# Reshaping an antibody Fv against an ArsR-type helix-turn-helix protein

The surface this antibody covers is mostly helical, with a little loop and strand at one side, and mixes charged side chains with hydrophobic ones. It belongs to a bacterial HTH arsR-type domain-containing protein. All structures and binding effects here are computed, and none is measured.

Target: MNAEQQIEKNIIDSTSEFFKILADNTRLHIINLLLDREMFVNDIANALNMTNSSISHQLKKMKDNDVVKSRKDGKEVYYSLNDDHVKSIFLTTIDHIKHSQEGK

Starting Fv: VH: QVQLQQPGAEVVKPGASVRLSCKASGYTSTISFFNWVKQRPGQGLEWIGNILAQISLTNHNEKFKSKATLTADTSSSTAYMQLSSLTSDDSAVYYCARRGQIGYEMEYWGQGTTLTVSS VL: DVQMTQSPASLSVSVGETVTITCRASENVSINLAWYQQKQGKSPQLLVYAVSFLGAGVPSRFSGSGSGTQYSLKINSLQSEDFGSYYCQHSYKYPRTFGSGTKLEIK

Co-folded model of the target and the binder:
Amino acid sequence: MNAEQQIEKNIIDSTSEFFKILADNTRLHIINLLLDREMFVNDIANALNMTNSSISHQLKKMKDNDVVKSRKDGKEVYYSLNDDHVKSIFLTTIDHIKHSQEGK
Amino acid sequence: QVQLQQPGAEVVKPGASVRLSCKASGYTSTISFFNWVKQRPGQGLEWIGNILAQISLTNHNEKFKSKATLTADTSSSTAYMQLSSLTSDDSAVYYCARRGQIGYEMEYWGQGTTLTVSS
Amino acid sequence: DVQMTQSPASLSVSVGETVTITCRASENVSINLAWYQQKQGKSPQLLVYAVSFLGAGVPSRFSGSGSGTQYSLKINSLQSEDFGSYYCQHSYKYPRTFGSGTKLEIK
């Protein structure tokens, strides 16, 4: 393989890991909440009727894969979507699904 | 099929308080913020704030923070806004809006409540 | 707060014309830009979100574009039902703010 394929392989592998994180109902519901604003773990857990430990586990996976980012404010840790690219990918996917279902 | 039901009109006296309601119907419990928007006669739109009803998480435009108090009742899928110390400047149409099936926060709008503050 | 400067304030146009309304943000709002239509005596209706995605049931003669601080709503082949007021709005941060509006009138 040439050098271009080696660079593309590393990017493709990382892209695959990113989409694996998105391929989960709980993590998609977390993204949906975070479209409106940043939130801390307790608020996310309460909104989704799940435990703090379960949500913290999901957020760690998402953060490790650049789906979300965090900031500390005193004792509280707030999460938001990592960047506008993540937001755009989510919205484009929802738009695609809505159009596909309307066309059928 | 999603609808936000607001009372059509309220007439109140200066100095009083009023509580406006926004009842969501026609869909299952969707976790989303209820947004409130003010429009004075012949004027544009102003975002007042929002609330995530399930946990009573609120955000305010600072302009309205002392004027508007946002609450919600998840059992009835109803958001409320209390406006205090009413003056003629508060005479306006007040809309509620929230997310629907797309990923946008103000997809569905209520018909608005026309508030008239009159002596 | 992000200031949204919308132009023009009003337009008189005929059915069949193409109209462009612009919106300038005082800071970069990225993809966080929406457009609303408000007909006389009615609530606002979502036309465009995330700059260029059409709301449910919105005709394809409407299109949104832009990035950073400059955004446009274009209406191709204006129809009689398109008259009313148009507002841009950002959802980049709190508070959400709207443009001052564009009133579209029949010539």
């Amino acid at each position: 393989m040439n050098a271009e394929q080696q660079i593309e392989k590393n990017i493709i592998d990382s892209t695959s890991e990113f989409f694996k994180i998105l391929a989960d109902n709980t993590r998609l519901h977390i993204i949906n909440l975070l479209l409106d604003r940043e939130m801390f773990v307790n608020d996310i857990a309460n909104a989704l009727n799940m435990t703090n430990s379960s949500i913290s586990h999901q957020l760690k996976k998402m953060k490790d894969n650049d789906v979300v980012k965090s900031r500390k404010d005193g004792k509280e840790v707030y999460y938001s979507l990592n960047d506008d690219h993540v937001k755009s990918i989510f919205l484009t996917t929802i738009d695609h699904i809505k159009h596909s279902q309307e066309g059928k | 099929q999603v609808q936000l039901q607001q009372p059509g009109a309220e007439v109140v006296k200066p100095g009083a308080s009023v509580r406006l309601s926004c009842k969501a119907s026609g869909y299952t419990s969707t976790i989303s913020f209820f947004n409130w928007v003010k429009q004075r006669p012949g004027q544009g739109l102003e975002w007042i704030g929002n609330i995530l009803a399930q946990i009573s998480l609120t955000n305010h435009n600072e302009k309205f923070k002392s004027k508007a108090t946002l609450t919600a009742d998840t059992s009835s899928s109803t958001a409320y806004m209390q406006l205090s110390s009413l003056t003629s400047d508060d005479s306006a149409v007040y809309y509620c809006a929230r997310r629907g099936q797309i990923g946008y926060e103000m997809e569905y709008w209520g018909q608005g409540t026309t508030l008239t503050v009159s002596s | 707060d992000v200031q949204m400067t919308q132009s023009p304030a009003s337009l008189s146009v005929s059915v069949g014309e193409t109209v462009t309304i612009t919106c300038r943000a005082s800071e970069n709002v990225s993809i966080n830009l929406a457009w609303y239509q408000q007909k006389q005596g009615k609530s606002p209706q979502l036309l465009v979100y995330a700059v260029s995605f059409l709301g449910a049931g919105v005709p394809s003669r409407f299109s949104g574009s832009g990035s950073g601080t400059q955004y446009s709503l274009k209406i191709n082949s204006l129809q009689s039902e398109d008259f009313g007021s148009y507002y841009c709005q950002h959802s980049y941060k709190y508070p959400r703010t709207f443009g001052s509006g564009t009133k579209l009138e029949i010539k």

HC and LC mark the binder's heavy (VH) and light (VL) chains, and residues without either label are the target's. Numbering is sequential along each chain. Each round modifies the running best, initially the starting Fv.

## Round 1: HC L to F at position 57; LC Y to F at 49 and F to Y at 53

HC L57, in CDR-H2, rests against R37. Framework residue LC Y49 hydrogen-bonds to D95, while LC F53, in CDR-L2, covers L91, T92 and D95.

From what the model says, these swaps likely diminish binding, and we drop them. No reliable pose emerges. LC F49 lacks the hydroxyl that reached D95, but we cannot single it out.

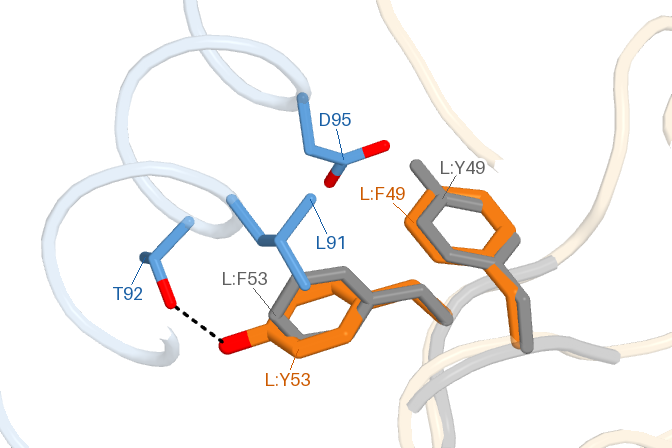
LC Y to F at position 49 and F to Y at 53 near L91, T92 and D95, with old side chains gray, new ones orange and target residues blue. Only one of the repeated predictions is pictured each time, with dashes for its possible hydrogen bonds; only those that persist from model to model count as bonds in the text.

## Round 2: HC N to R at position 59 and R to Y at 99; LC N to K at 32

HC N59 (CDR-H2) hydrogen-bonds to R37, and LC N32 (CDR-L1) to K87. HC R99 (CDR-H3) forms a salt bridge with D36, touches L35 and bonds to the backbone of N32.

The variant is predicted to be far looser than the running best and is discarded. Its placement is uncertain. Two swaps put positive charges beside positive target residues, so repulsion is a plausible cause.

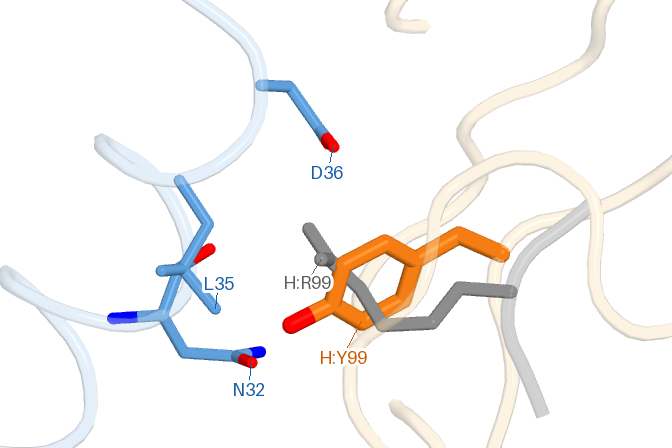
HC R to Y at position 99 near N32, L35 and D36, with the variant overlaid on the earlier pose.

## Round 3: HC L to F at position 57

Now the leucine against R37 changes alone.

Binding drops sharply, per the model, so leucine stays. The complex again has no dependable pose. The aromatic ring may be too bulky here, and may have contributed to round 1's result.

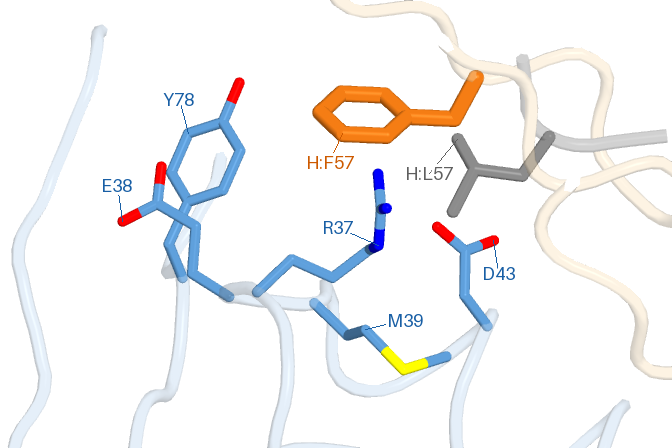
HC L to F at position 57 near R37, M39 and D43.

## Round 4: HC I to L at position 102

HC I102, in CDR-H3, only grazes I94.

The prediction is enhanced binding, making this the running best. HC L102 packs against N32 and I94, and its backbone bonds to K98. HC E107 gains a salt bridge with K98, and HC I55 reaches A47. Moving the side chain's branch outward probably lets the loop settle closer.

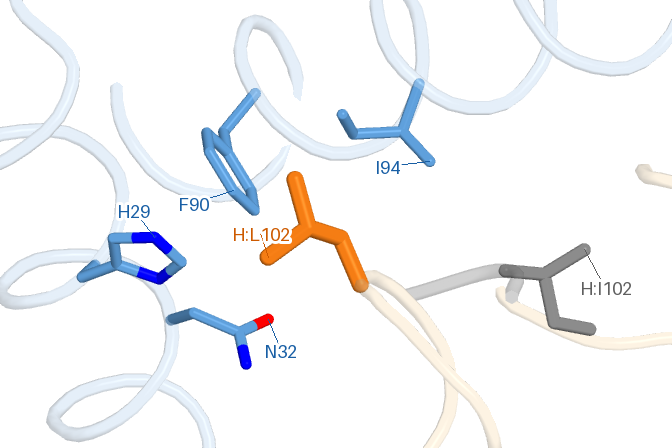
HC I to L at position 102 near N32 and I94, with the old binder overlaid on the new pose.

## Round 5: LC F to L at position 53, Y to W at 94 and R to N at 96

LC F53 now touches T92. In CDR-L3, LC Y94 and LC R96 both hydrogen-bond to the backbone of D36, and the tyrosine also lies against R37.

The model suggests much weaker binding, and none of the swaps is kept. It finds no convincing pose. Disturbing both bonds to D36 could be costly, though neither swap is tested alone.

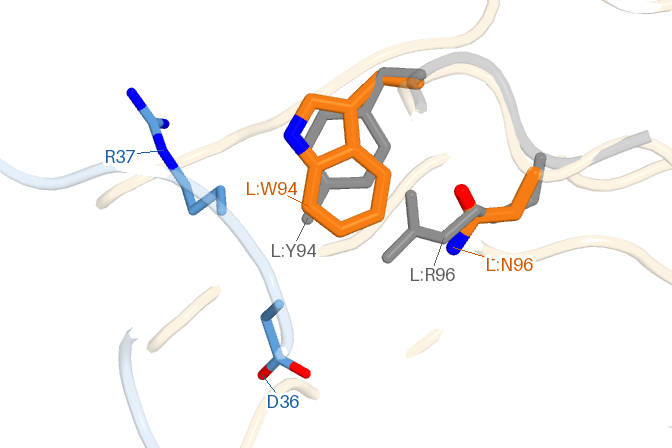
LC Y to W at position 94 and R to N at 96 near D36 and R37, with the variant overlaid on the earlier pose.

## Round 6: HC I to D at position 31

HC I31, in CDR-H1, sits on the hydrophobic pair L33 and L48.

The variant is likely looser than the running best, which stands. Aspartate hydrogen-bonds to H29 and still touches L33, but loses L48. The new bond probably cannot repay the cost of moving a charge from water onto a greasy patch.

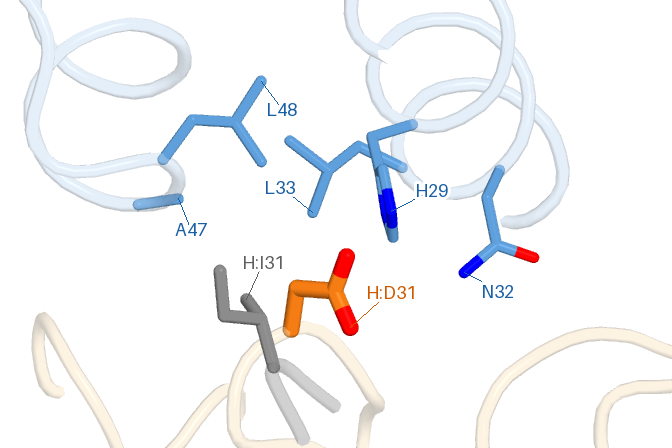
HC I to D at position 31 near H29, L33 and L48.

## Round 7: HC I to H at position 31; LC I to V at 31 and Y to Q at 94

HC I31 covers L33 and L48, while LC I31 (CDR-L1) covers K87 and S88. LC Y94 engages D36 and R37.

Modelled binding falls, and we set the variant aside. Histidine keeps both leucine contacts, but valine loses S88 and glutamine only brushes D36. LC R96 trades its backbone bond for a salt bridge with D36, and the bridge from HC E107 to K98 disappears. Several small losses may add up.

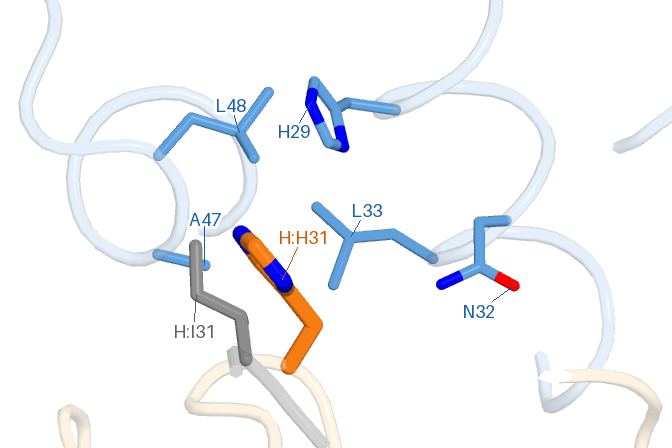
HC I to H at position 31 near L33 and L48.

## Round 8: HC Q to L at position 101 and E to H at 105; LC S to G at 30

In CDR-H3, HC Q101 skims N32, and HC E105 lies near the similarly negative D36. LC S30 (CDR-L1) hydrogen-bonds to D84.

The computed verdict is stronger binding, so all three swaps enter the running best. The new residues make little contact themselves. The backbone of LC I31 now bonds to D84, while HC L102 loses its bond to K98. Relief of repulsion at D36 is an attractive explanation, but the credit cannot be divided.

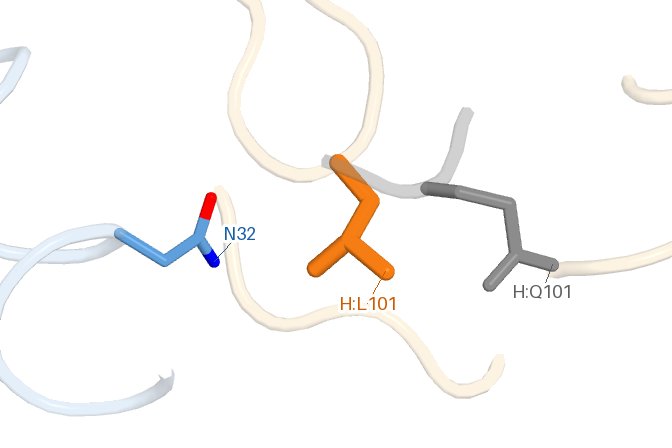
HC Q to L at position 101 near N32.

## Round 9: HC Q to A at position 54

HC Q54, in CDR-H2, has no lasting target contact.

According to the model, the swap likely has no real effect, and glutamine stays. Alanine just reaches A47, suggesting a peripheral position with little at stake.

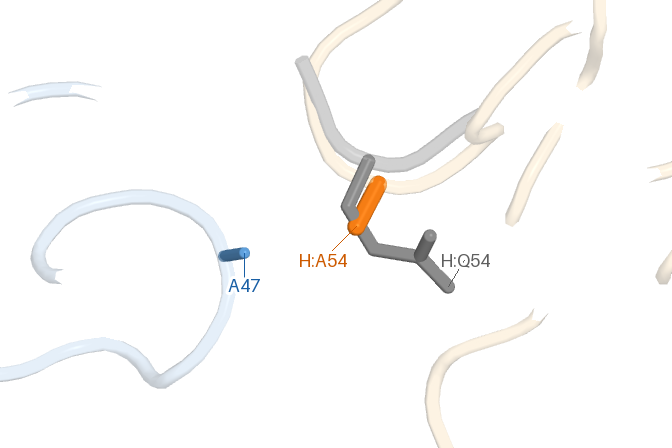
HC Q to A at position 54 near A47.

## Round 10: HC L to Y at position 57 and R to K at 99; LC G to R at 30

HC L57 leans on R37. HC R99 hydrogen-bonds to N32 and pairs with D36, while LC G30 grazes D84.

This binder is predicted to be much looser than the running best and goes no further. No trustworthy pose is found. The ring at HC 57 is a suspect, given round 3, though the other swaps may contribute.

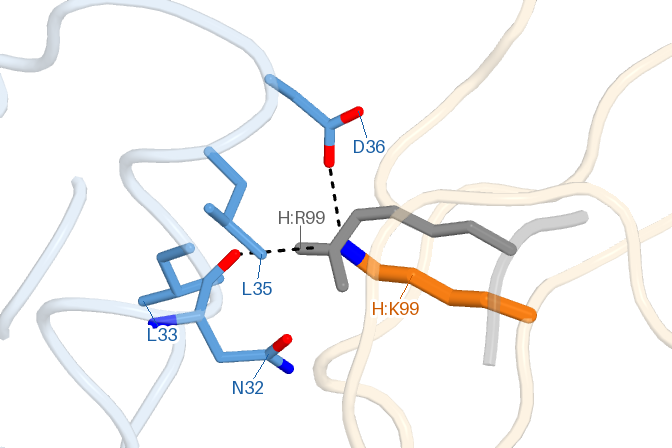
HC R to K at position 99 near N32 and D36.

## Round 11: HC L to V at position 57

The leucine touching R37 gives way to a shorter side chain.

Predicted binding declines, so we keep leucine. Valine makes only glancing contact with R37 and D43. Together with the aromatic swaps, this suggests a site that needs reach without bulk.

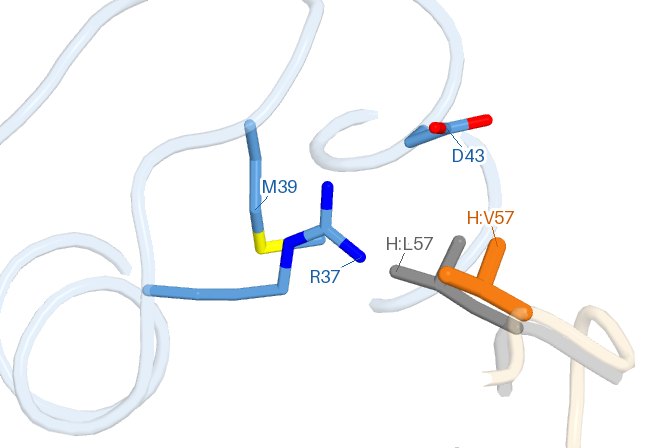
HC L to V at position 57 near R37 and D43.

## Round 12: HC I to N at position 55

HC I55, in CDR-H2, lies across D43, N46 and A47.

The call is little change in predicted binding, and the running best stands. Asparagine bonds to the backbone of D43, while HC F33 and HC L57 pick up M39. These gains may offset the lost packing.

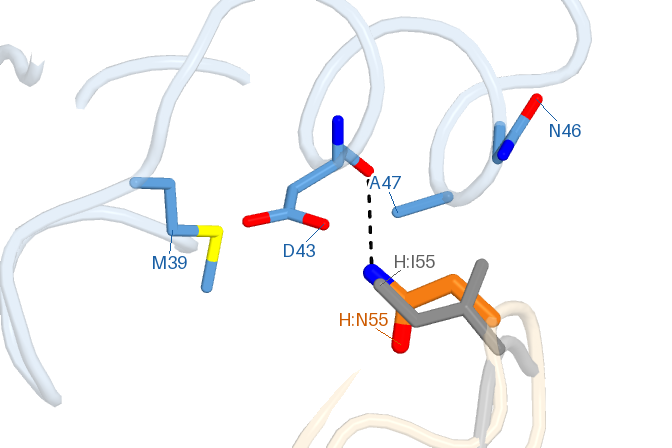
HC I to N at position 55 near M39, D43, N46 and A47.

## Round 13: HC R to Y at position 99 and L to V at 102; LC F to Y at 53

HC R99 holds N32 and D36, HC L102 contacts N32 and I94, and LC F53 spans L91, T92 and D95.

The model indicates that binding likely stays about the same, so the swaps are not adopted. HC Y99 hydrogen-bonds to D36, HC V102 touches L91 and I94, and LC Y53 bonds to T92. In this combination, at least, a neutral hydrogen-bond donor seems able to replace the salt bridge.

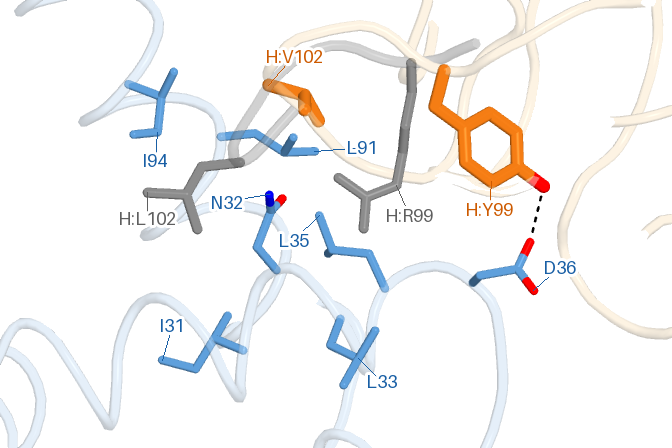
HC R to Y at position 99 and L to V at 102 near N32, D36, L91 and I94.

## Round 14: LC Y to D at position 49

LC Y49 hydrogen-bonds to D95.

The variant is likely on par with the running best, and tyrosine stays. Aspartate loses the bond and only skims L91. New contacts from HC L52 to L33 and HC Y104 to K87 may compensate, or the bond may be worth little.

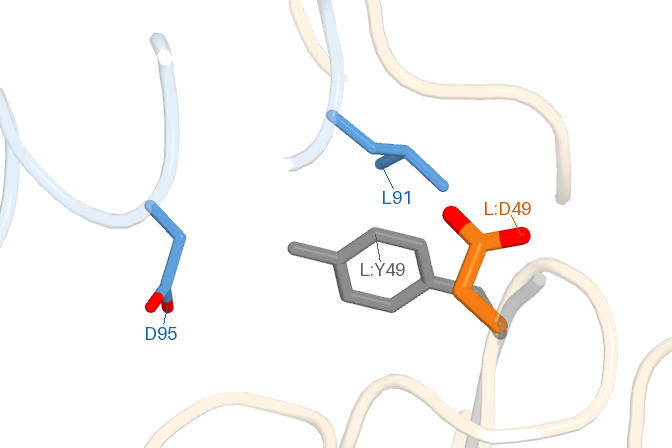
LC Y to D at position 49 near L91 and D95.

## Round 15: LC F to L at position 53

This swap, part of round 5, now comes alone. The phenylalanine covers L91, T92 and D95.

Binding rises, per the model, giving a new running best. Leucine touches only L91, but HC L52 gains L33, and the backbones of HC L102 and HC G103 bond to K98 and N32, respectively. The smaller side chain may let the whole Fv seat better. A failed combination can thus hide a useful swap.

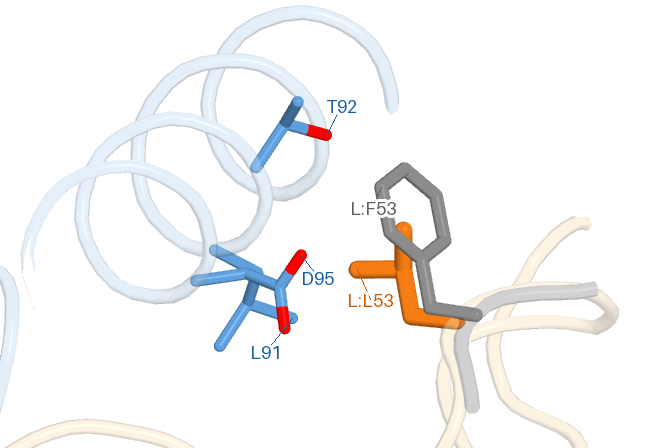
LC F to L at position 53 near L91, T92 and D95.

## Round 16: HC R to A at position 99

HC R99 rests on N32 and forms the salt bridge with D36.

The forecast is reduced binding, so arginine remains. Alanine makes no lasting contact. HC N50, LC Y94 and LC R96 form new bonds to D36, apparently without making up the loss. Recalling tyrosine in round 13, the position seems to need a side chain that reaches D36.

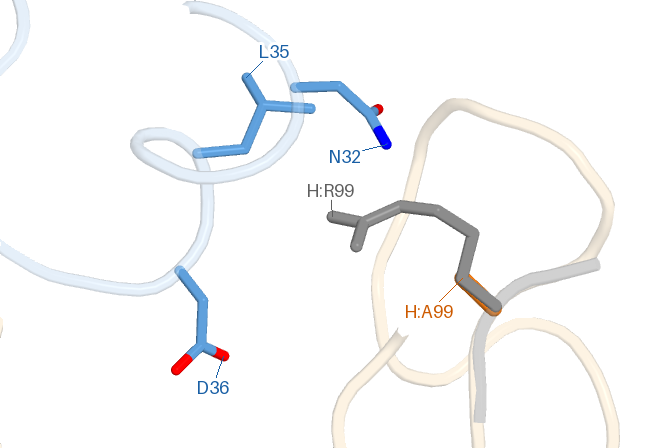
HC R to A at position 99 near N32 and D36.

## Round 17: HC G to S at position 103

HC G103, in CDR-H3, bonds to N32 through its backbone.

By the model's account, binding likely weakens, and glycine stays. Serine brushes L35, L91 and K98, while the backbone of HC L102 switches from K98 to N32. Even a small side chain may push this loop out of position.

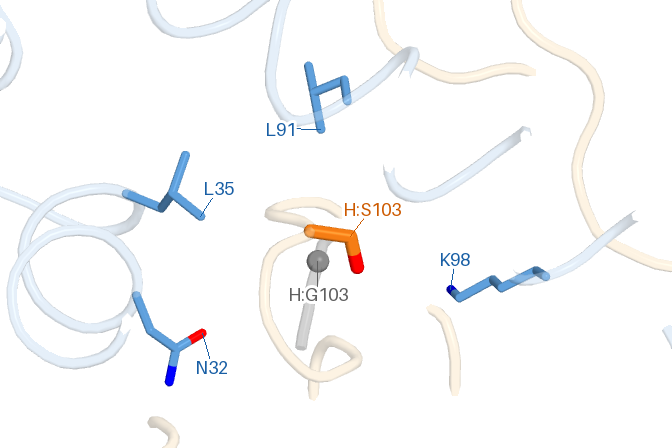
HC G to S at position 103 near N32, L35, L91 and K98.

## Round 18: LC Y to M at position 49

LC Y49 touches L91 and hydrogen-bonds to D95.

The variant is predicted to match the running best roughly and is not kept. Methionine lies against D95, and LC L53 gains T92. As in round 14, the hydrogen bond appears dispensable.

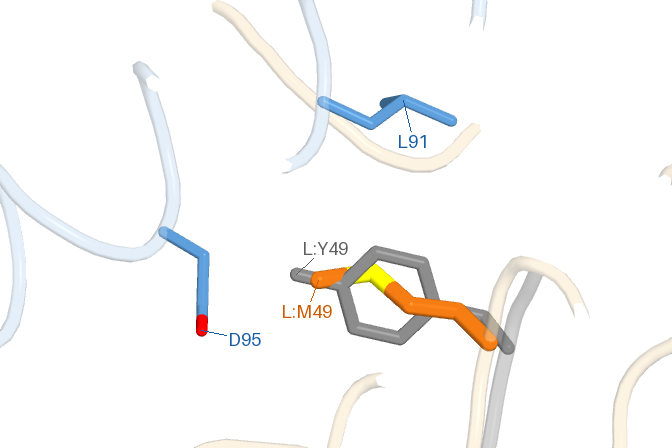
LC Y to M at position 49 near L91 and D95.

## The final design

The overall best comes from round 15. It carries HC L101, L102 and H105 with LC G30 and L53. Its interface is confidently modelled, and it is predicted to bind far better than the start.

Final Fv: VH: QVQLQQPGAEVVKPGASVRLSCKASGYTSTISFFNWVKQRPGQGLEWIGNILAQISLTNHNEKFKSKATLTADTSSSTAYMQLSSLTSDDSAVYYCARRGLLGYHMEYWGQGTTLTVSS VL: DVQMTQSPASLSVSVGETVTITCRASENVGINLAWYQQKQGKSPQLLVYAVSLLGAGVPSRFSGSGSGTQYSLKINSLQSEDFGSYYCQHSYKYPRTFGSGTKLEIK

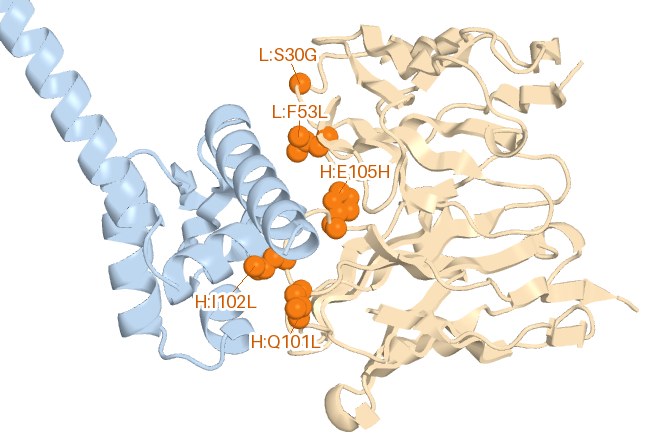
The final complex, with the target pale blue, the binder pale orange and side chains that differ from the start as orange spheres.

## What this target wants

Around N32, D36 and R37, the predictions favor a long hydrogen-bond donor at HC 99 and leucine at HC 57. They also support keeping the polar contacts of HC N59, LC Y94 and LC R96, though these were changed only in combinations.

Elsewhere they favor aliphatic side chains: isoleucine at HC 31 by L48, leucine at HC 102 against I94, and leucine at LC 53 against L91. Glycine at HC 103 appears to keep the backbone close to N32. HC 54, HC 55 and LC 49 tolerate the swaps tried.

The predictions argue against a ring or a shorter side chain at HC 57, an acid at HC 31, alanine at HC 99 and serine at HC 103. More tentatively, avoid placing like charges beside D36, R37 or K87.